Target, elongation factor 1-beta: MPAKVVATVKVLPEGDEVNLNELKEELKRALPSGLEIYRIDDEPIAFGLVALKVHVVMPADFEGGTSSLEDAFSKVKGVGQVEVELVRQVSL

Starting minibinder: MSERERRRLRREILRLFRRARRRAKNYDEDARKFQKELYKLIRRNIDDEDEAEEAAEHLARAFARNPKAFLRVLRAFMRRLERRRRRRLQ

Modelled complex:
């Protein structure tokens, strides 16, 4: 079984008017094949703006690494900014 | 606050942000200086001291932690000010 990592990707909506539930569903649909969202956490930022911390399980040898994930999420409507915060190895 | 006043405030905040970005060598220290500058600027346009301090703190935190996201945080702030104006007219 190939080694796996968890990438925590911070997704900042374009503005506070973006519907977070719809954004979460669109991110799930945009997820590249072979990856799995473990959990999505809400992070209040300011003035009603809320970031999503998307925890993605991916093979350590995934083609393109986190860049492919960042690109996929960046194309989703309502996304303002995407940034990988942390990558860590999963112990099984 | 009028639309013209909001646009002027936005321009002044952006000017302070760009200046702070050019000078940044120690983000924590520079963030505190930026927060003080923001507070003075916002306070000229908002009479509530606590509200001005809160706004300055949030904007300075964006500068320090995620300056790429600063414009999104600023946009949300401007939208909050717009909504406050509509409520006051009632």
């Amino acid at each position: 079984m190939p080694a796996k990592v968890v990438a925590t990707v911070k997704v900042l909506p374009e503005g506070d008017e973006v519907n977070l539930n719809e954004l979460k569903e669109e991110l799930k649909r945009a997820l590249p094949s072979g990856l799995e969202i473990y959990r999505i956490d809400d992070e209040p930022i300011a003035f009603g703006l809320v970031a999503l911390k998307v925890h993605v399980v991916m093979p350590a040898d995934f083609e393109g690494g986190t860049s492919s994930l960042e690109d996929a999420f960046s194309k989703v409507k309502g996304v303002g900014q995407v940034e990988v915060e942390l990558v860590r190895q999963v112990s099984l | 606050m009028s639309e013209r006043e909001r646009r002027r405030l936005r321009r002044e905040i952006l000017r302070l942000f760009r200046r702070a970005r050019r000078r940044a060598k120690n983000y924590d220290e520079d963030a505190r200086k930026f927060q003080k500058e923001l507070y003075k600027l916002i306070r000229r346009n908002i009479d509530d001291e606590d509200e001005a301090e809160e706004a300055a703190e949030h904007l300075a935190r964006a500068f320090a932690r995620n300056p790429k996201a600063f414009l999104r945080v600023l946009r949300a702030f401007m939208r909050r000010l717009e909504r406050r104006r509509r409520r006051r007219l009632q």

All structures here are predicted, and each outcome is computed from the modelled interface rather than measured.

## Design 1

What do F77I and R80Y do in the binder's helix 4?

Result: The design ranks far below the starting sequence, which remains the reference. Both original side chains lie against target F47, and the variant cannot be placed reliably on the target. Poorer packing around that ring is plausible, but either substitution could be responsible.

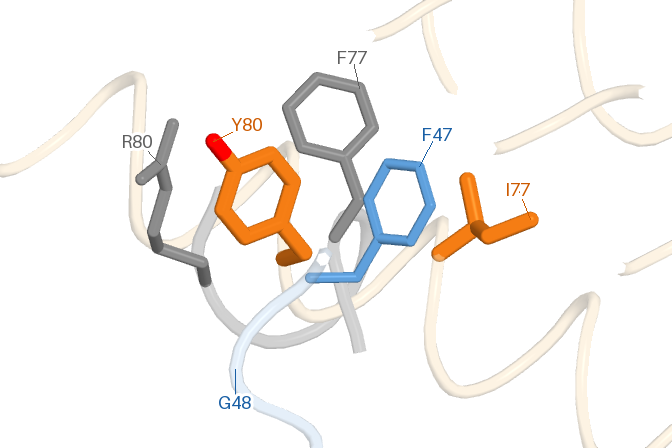
Binder F77I and R80Y near target F47 and G48, with old side chains gray, new ones orange and target residues blue. Each close-up shows one of several predicted models, with close polar atoms joined by dashes; the discussion ignores those that don't recur across predictions.

## Design 2

How does helix 4 fare with R72I, F77Y and R80M?

Result: The modelled interaction gets much stronger, making this the reference. Binder I72 keeps arginine's contacts with target L12 and E14 and adds L49 and G80, suggesting that a hydrophobic side chain suits these leucines. Binder Y77 and M80 still meet target F47, while A69 loses a backbone hydrogen bond to target Q81. No single substitution can be credited.

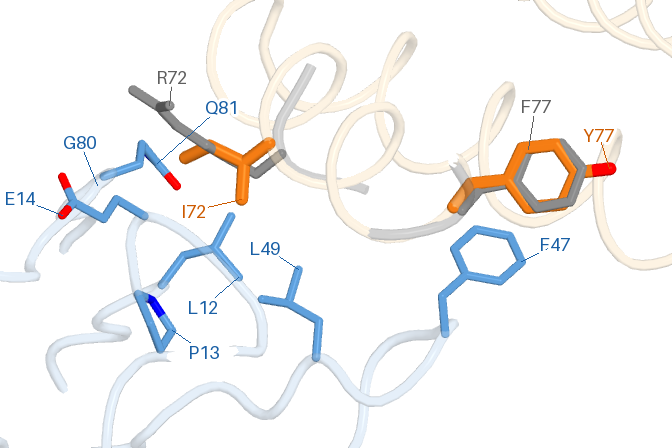
Binder R72I and F77Y with target L12, E14, F47, L49 and G80.

## Design 3

What follows from Y77L and R79Y in helix 4?

Result: The predicted effect is strongly negative, and the reference stands. The substitutions remove an aromatic ring beside target F47 and salt bridges to target D16 and E17. Either loss could matter, but no dependable binding arrangement emerges to show new contacts.

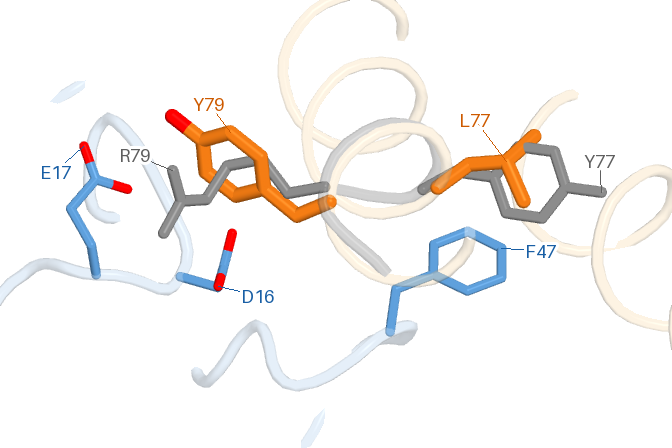
Binder Y77L and R79Y, overlaid on the reference pose, near target D16, E17 and F47.

## Design 4

What if A55R and L59H in helix 3 accompany R79H in helix 4?

Result: The variant comes out far behind in the prediction and is dropped. In the reference, A55 touches target F47, L59 has no consistent partner, and R79 pairs with target D16 and E17. Shorter, mostly neutral histidine may replace arginine poorly, though the variant's placement is too uncertain to tell.

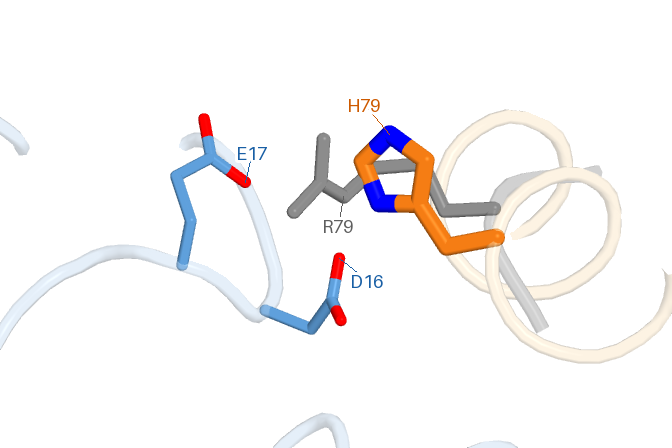
Binder R79H beside target D16 and E17.

## Design 5

How do I72V and Y77E in helix 4 compare with the reference?

Result: They rank much lower, and neither is kept. Valine shortens a side chain that reaches target L12, E14, L49 and G80, while glutamate puts a charge where tyrosine met target F47. Both could disrupt nonpolar packing, but there is no reliable model of the complex.

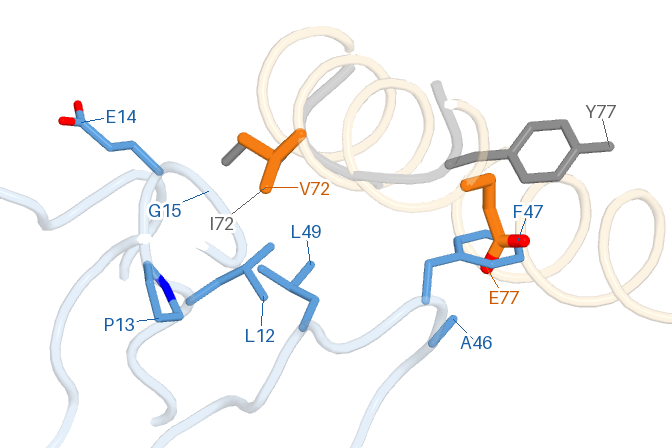
Binder I72V and Y77E, overlaid on the reference pose, near target L12, E14, F47 and L49.

## Design 6

What comes of A55L and H58V in helix 3 with A76V in helix 4?

Result: The predicted effect is about neutral, so the reference stays. Binder L55 retains target F47, V58 keeps only target A46, and V76 adds target G15, F47 and L49 to its D16 contact. Target F47 also gains binder E54 but loses V73. Binder R75 loses its salt bridge to target E17, and R79 its packing against target D16. Gains and losses may cancel.

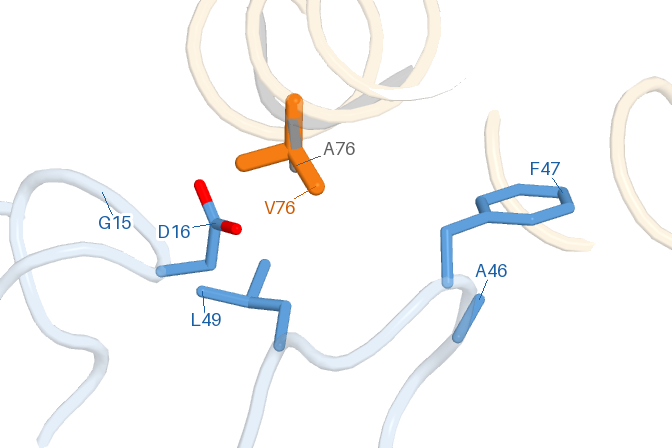
Binder A76V among target G15, D16, F47 and L49.

## Design 7

What happens with R65E in the loop before helix 4 and A69V in that helix?

Result: This design comes out ahead in the prediction and becomes the reference. Binder R65 pairs with target E83 but sits near the positive K10; E65 reverses this, pairing with K10 near the negative E83. Binder V69 rests against target L12 and Q81, which alanine only grazes. That fuller packing may explain the gain, though it is not tested alone.

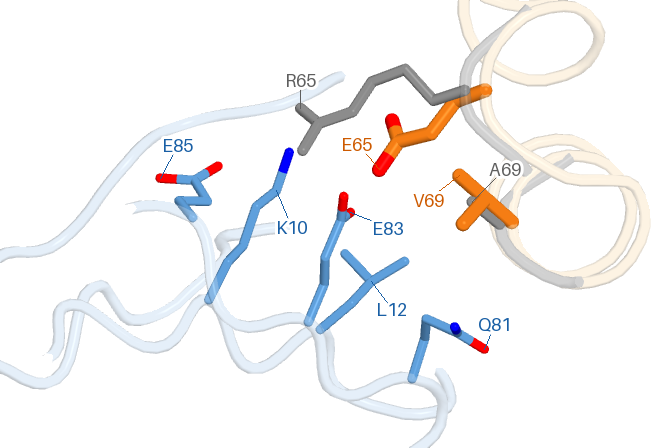
Binder R65E and A69V with target K10, L12, Q81 and E83.

## Design 8

What is the effect of I72V and R83Q in helix 4?

Result: The modelled interaction gets weaker, leaving the reference in place. Binder V72 no longer reaches target G80, and neutral Q83 only brushes target D16, where arginine formed a salt bridge. A new contact between binder K68 and target Q81 apparently does not compensate.

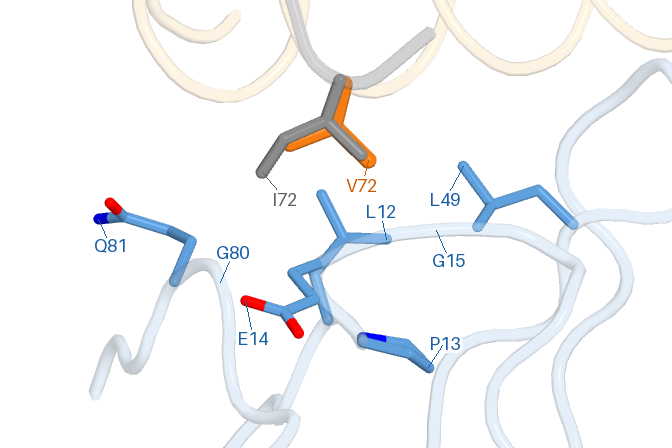
Binder I72V near target L12, E14, L49 and G80.

## Design 9

Where do R75K and E82R in helix 4 leave the design?

Result: It ranks about level with the reference, which is retained. Binder K75 preserves the salt bridge to target E17, suggesting that either positive side chain serves. Binder position 82 makes no lasting target contact before or after.

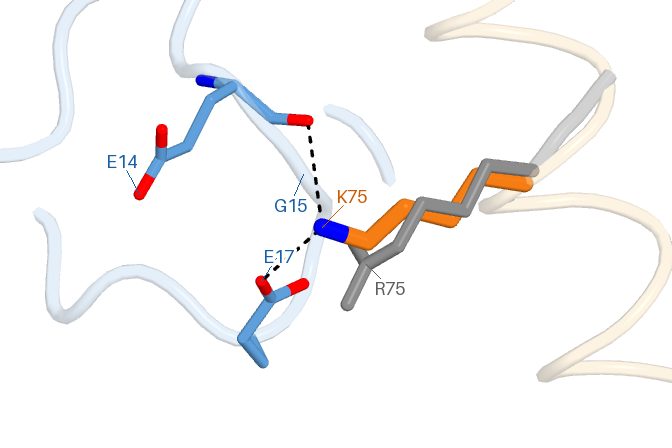
Binder R75K beside target E14, G15 and E17.

## Design 10

What about A55V in helix 3 with I72V in helix 4?

Result: The predicted effect is negative, and both are discarded. Binder position 55 touches target F47 either way, while V72 again falls short of target G80. This repeated loss suggests that isoleucine's extra carbon matters, although A55V may contribute.

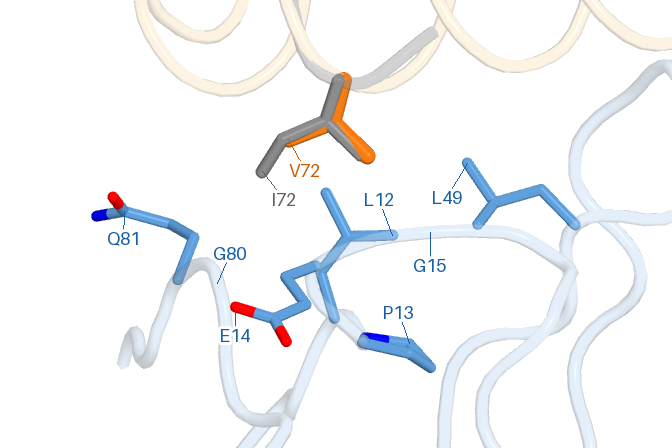
Binder I72V with target L12, E14, L49 and G80.

## Design 11

How does the binder respond to A55D in helix 3 and N66K in the loop?

Result: It ranks higher and takes over as the reference. Binder D55 has less contact with target F47 than alanine did, and K66, like asparagine, only skims target Q81. Elsewhere, binder L59 now meets F47 and binder R83 hydrogen-bonds to the F47 backbone, while E65 loses its salt bridge to target K10. The substituted residues' own contacts do not explain the gain, which may be indirect.

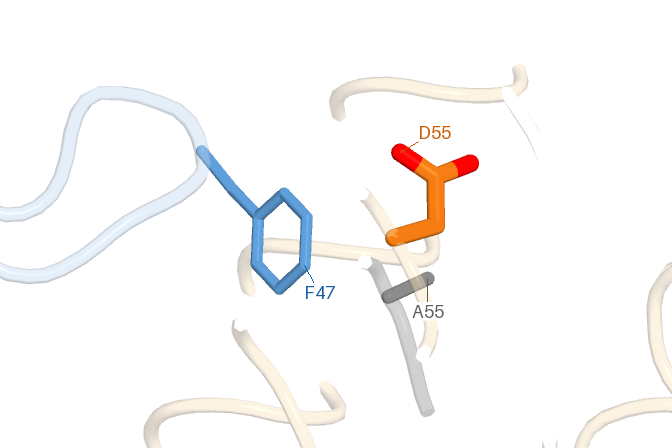
Binder A55D next to target F47.

## Design 12

What do L59N in helix 3 and R75K in helix 4 bring?

Result: The modelled interaction is essentially unchanged, and neither is adopted. Binder N59 still contacts target F47. Binder K75 keeps the salt bridge to target E17 and adds a hydrogen bond to the target E14 backbone, while R79 loses its packing against E17.

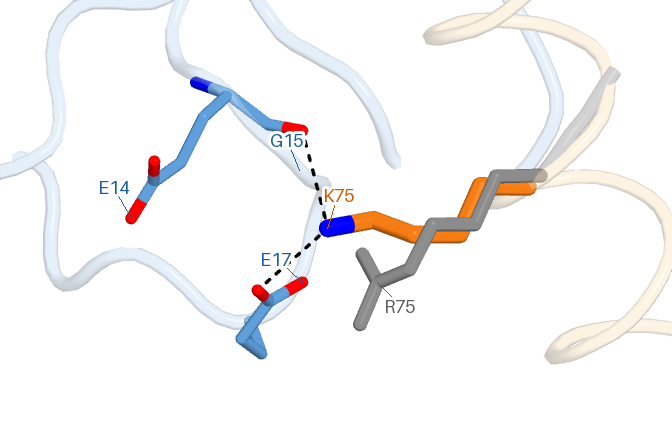
Binder R75K near target E14, G15 and E17.

## Design 13

What if H58R in helix 3 joins I72T and R83F in helix 4?

Result: The design falls far behind in the prediction and is set aside. Binder R58 loses target A46, and the smaller, polar T72 loses target E14 and G80. Binder F83 cannot supply arginine's salt bridge to target D16 or its hydrogen bond to target F47. Packing also lapses between binder V69 and target Q81, and between binder R79 and target E17, so the cost may be shared.

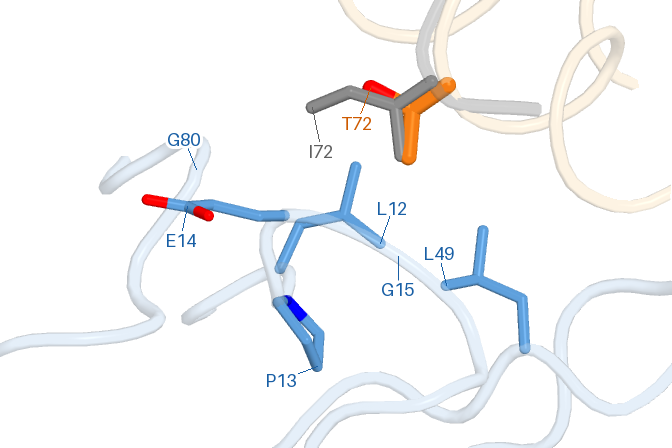
Binder I72T among target L12, E14, L49 and G80.

## Design 14

How do H58Y in helix 3 and V69L and R75Q in helix 4 fare together?

Result: They rank far lower, so the reference holds. Binder Y58 keeps histidine's contacts with target A46 and F47, but L69 loses target Q81 and neutral Q75 gives up the salt bridge to target E17. These two losses offer the likeliest explanation.

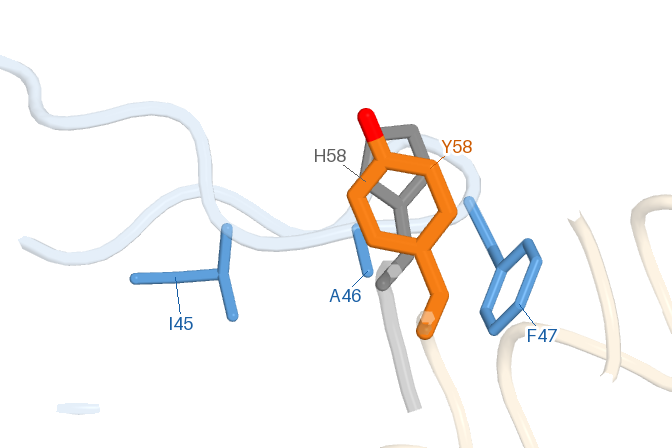
Binder H58Y beside target I45, A46 and F47.

## Design 15

What happens when helix 4 carries I72A and R75Y?

Result: The modelled interaction gets much weaker, and the pair is dropped. Binder A72 scarcely reaches target L12, E14 and L49, probably leaving that patch underfilled. Binder Y75 touches target G15 and hydrogen-bonds to E17, but offers no positive charge. Binder H58 and V69 also lose target A46 and Q81, respectively.

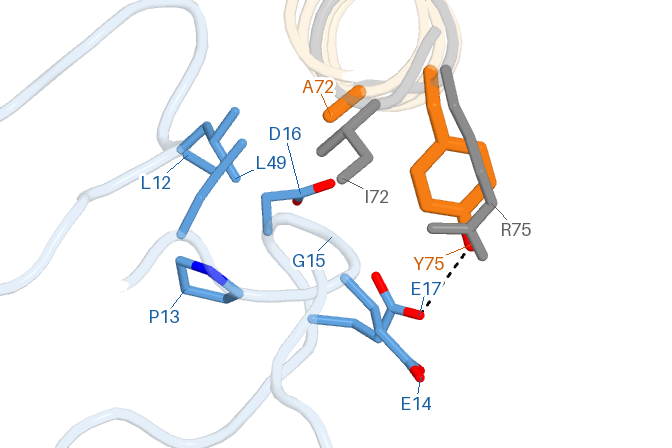
Binder I72A and R75Y with target L12, E14, G15, E17 and L49.

## Design 16

What follows from K66L in the loop with R75Q and R79L in helix 4?

Result: The predicted effect is large and negative, and none is kept. Binder position 66 remains marginal to target Q81, but replacing the arginines removes their salt bridges to target D16 and E17, plausibly the main cost. Binder A76 also loses D16, and R83 loses its hydrogen bond to target F47.

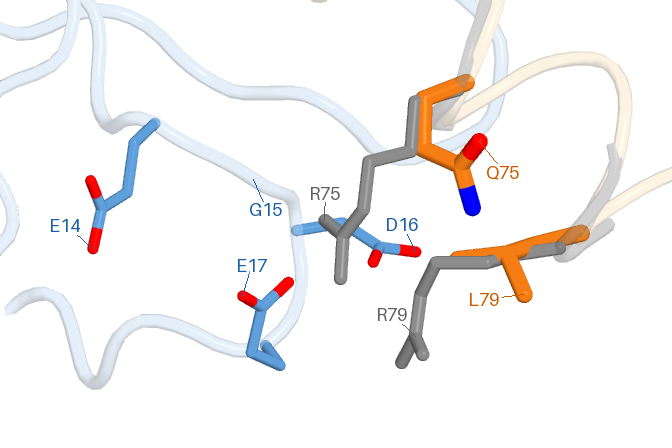
Binder R75Q and R79L near target D16 and E17.

## Design 17

What is the effect of E65V in the loop and A76L in helix 4?

Result: The variant ranks far below the reference, which stays. Binder V65 removes a like-charge pairing with target E83, and L76 adds target L49. However, binder K68 loses a hydrogen bond to the target G80 backbone, I72 loses G80, and V69 loses target Q81. Leucine may be bulky enough to shift the helix, although valine at 76 is tolerated in design 6 and E65V could also matter.

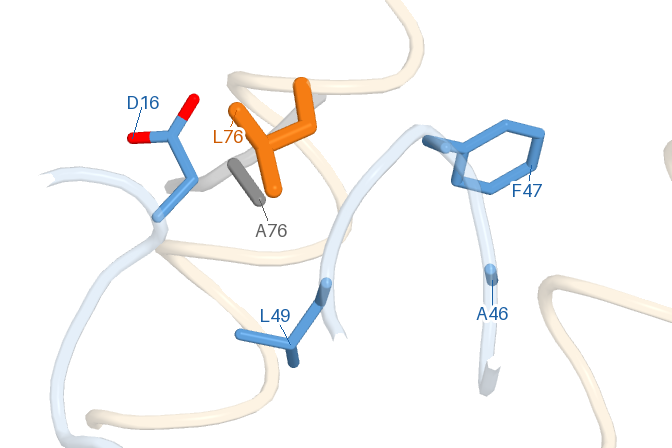
Binder A76L among target D16, A46, F47 and L49.

## What does this target want from a binder?

The best overall is design 11, which carries A55D, R65E, N66K, A69V, R72I, F77Y and R80M and comes out far ahead of the start in the prediction.

Its sequence: MSERERRRLRREILRLFRRARRRAKNYDEDARKFQKELYKLIRRNIDDEDEAEEDAEHLARAFAEKPKVFLIVLRAYMRMLERRRRRRLQ

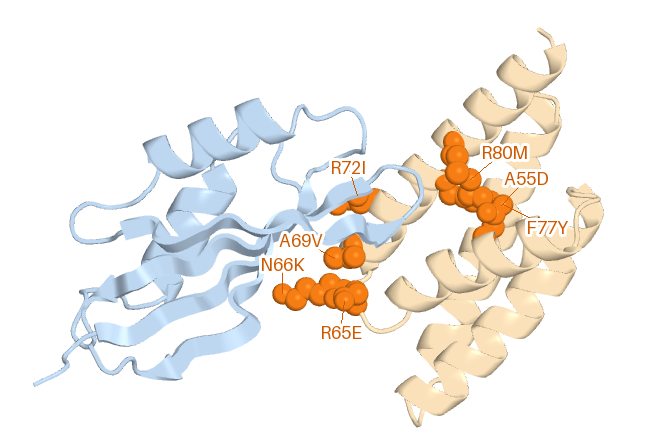
The final complex, with the target pale blue, the binder pale orange and side chains that differ from the start as orange spheres.

The predictions favor a largely nonpolar surround for target F47, supplied by binder H58, L59, V73, Y77 and M80, with an aromatic ring at 77. Around target L12, they favor the branched, hydrophobic binder residues V69 and I72, the latter also reaching target L49 and G80. Opposite target D16 and E17, they favor positive side chains at binder positions 75, 79 and 83: arginine at all three, with lysine tolerated at 75.

They disfavor shrinking binder I72, removing the ring at 77, neutralizing those three positive residues, and possibly placing leucine at 69 or 76. Because every design combines substitutions, these preferences for individual positions remain inferences.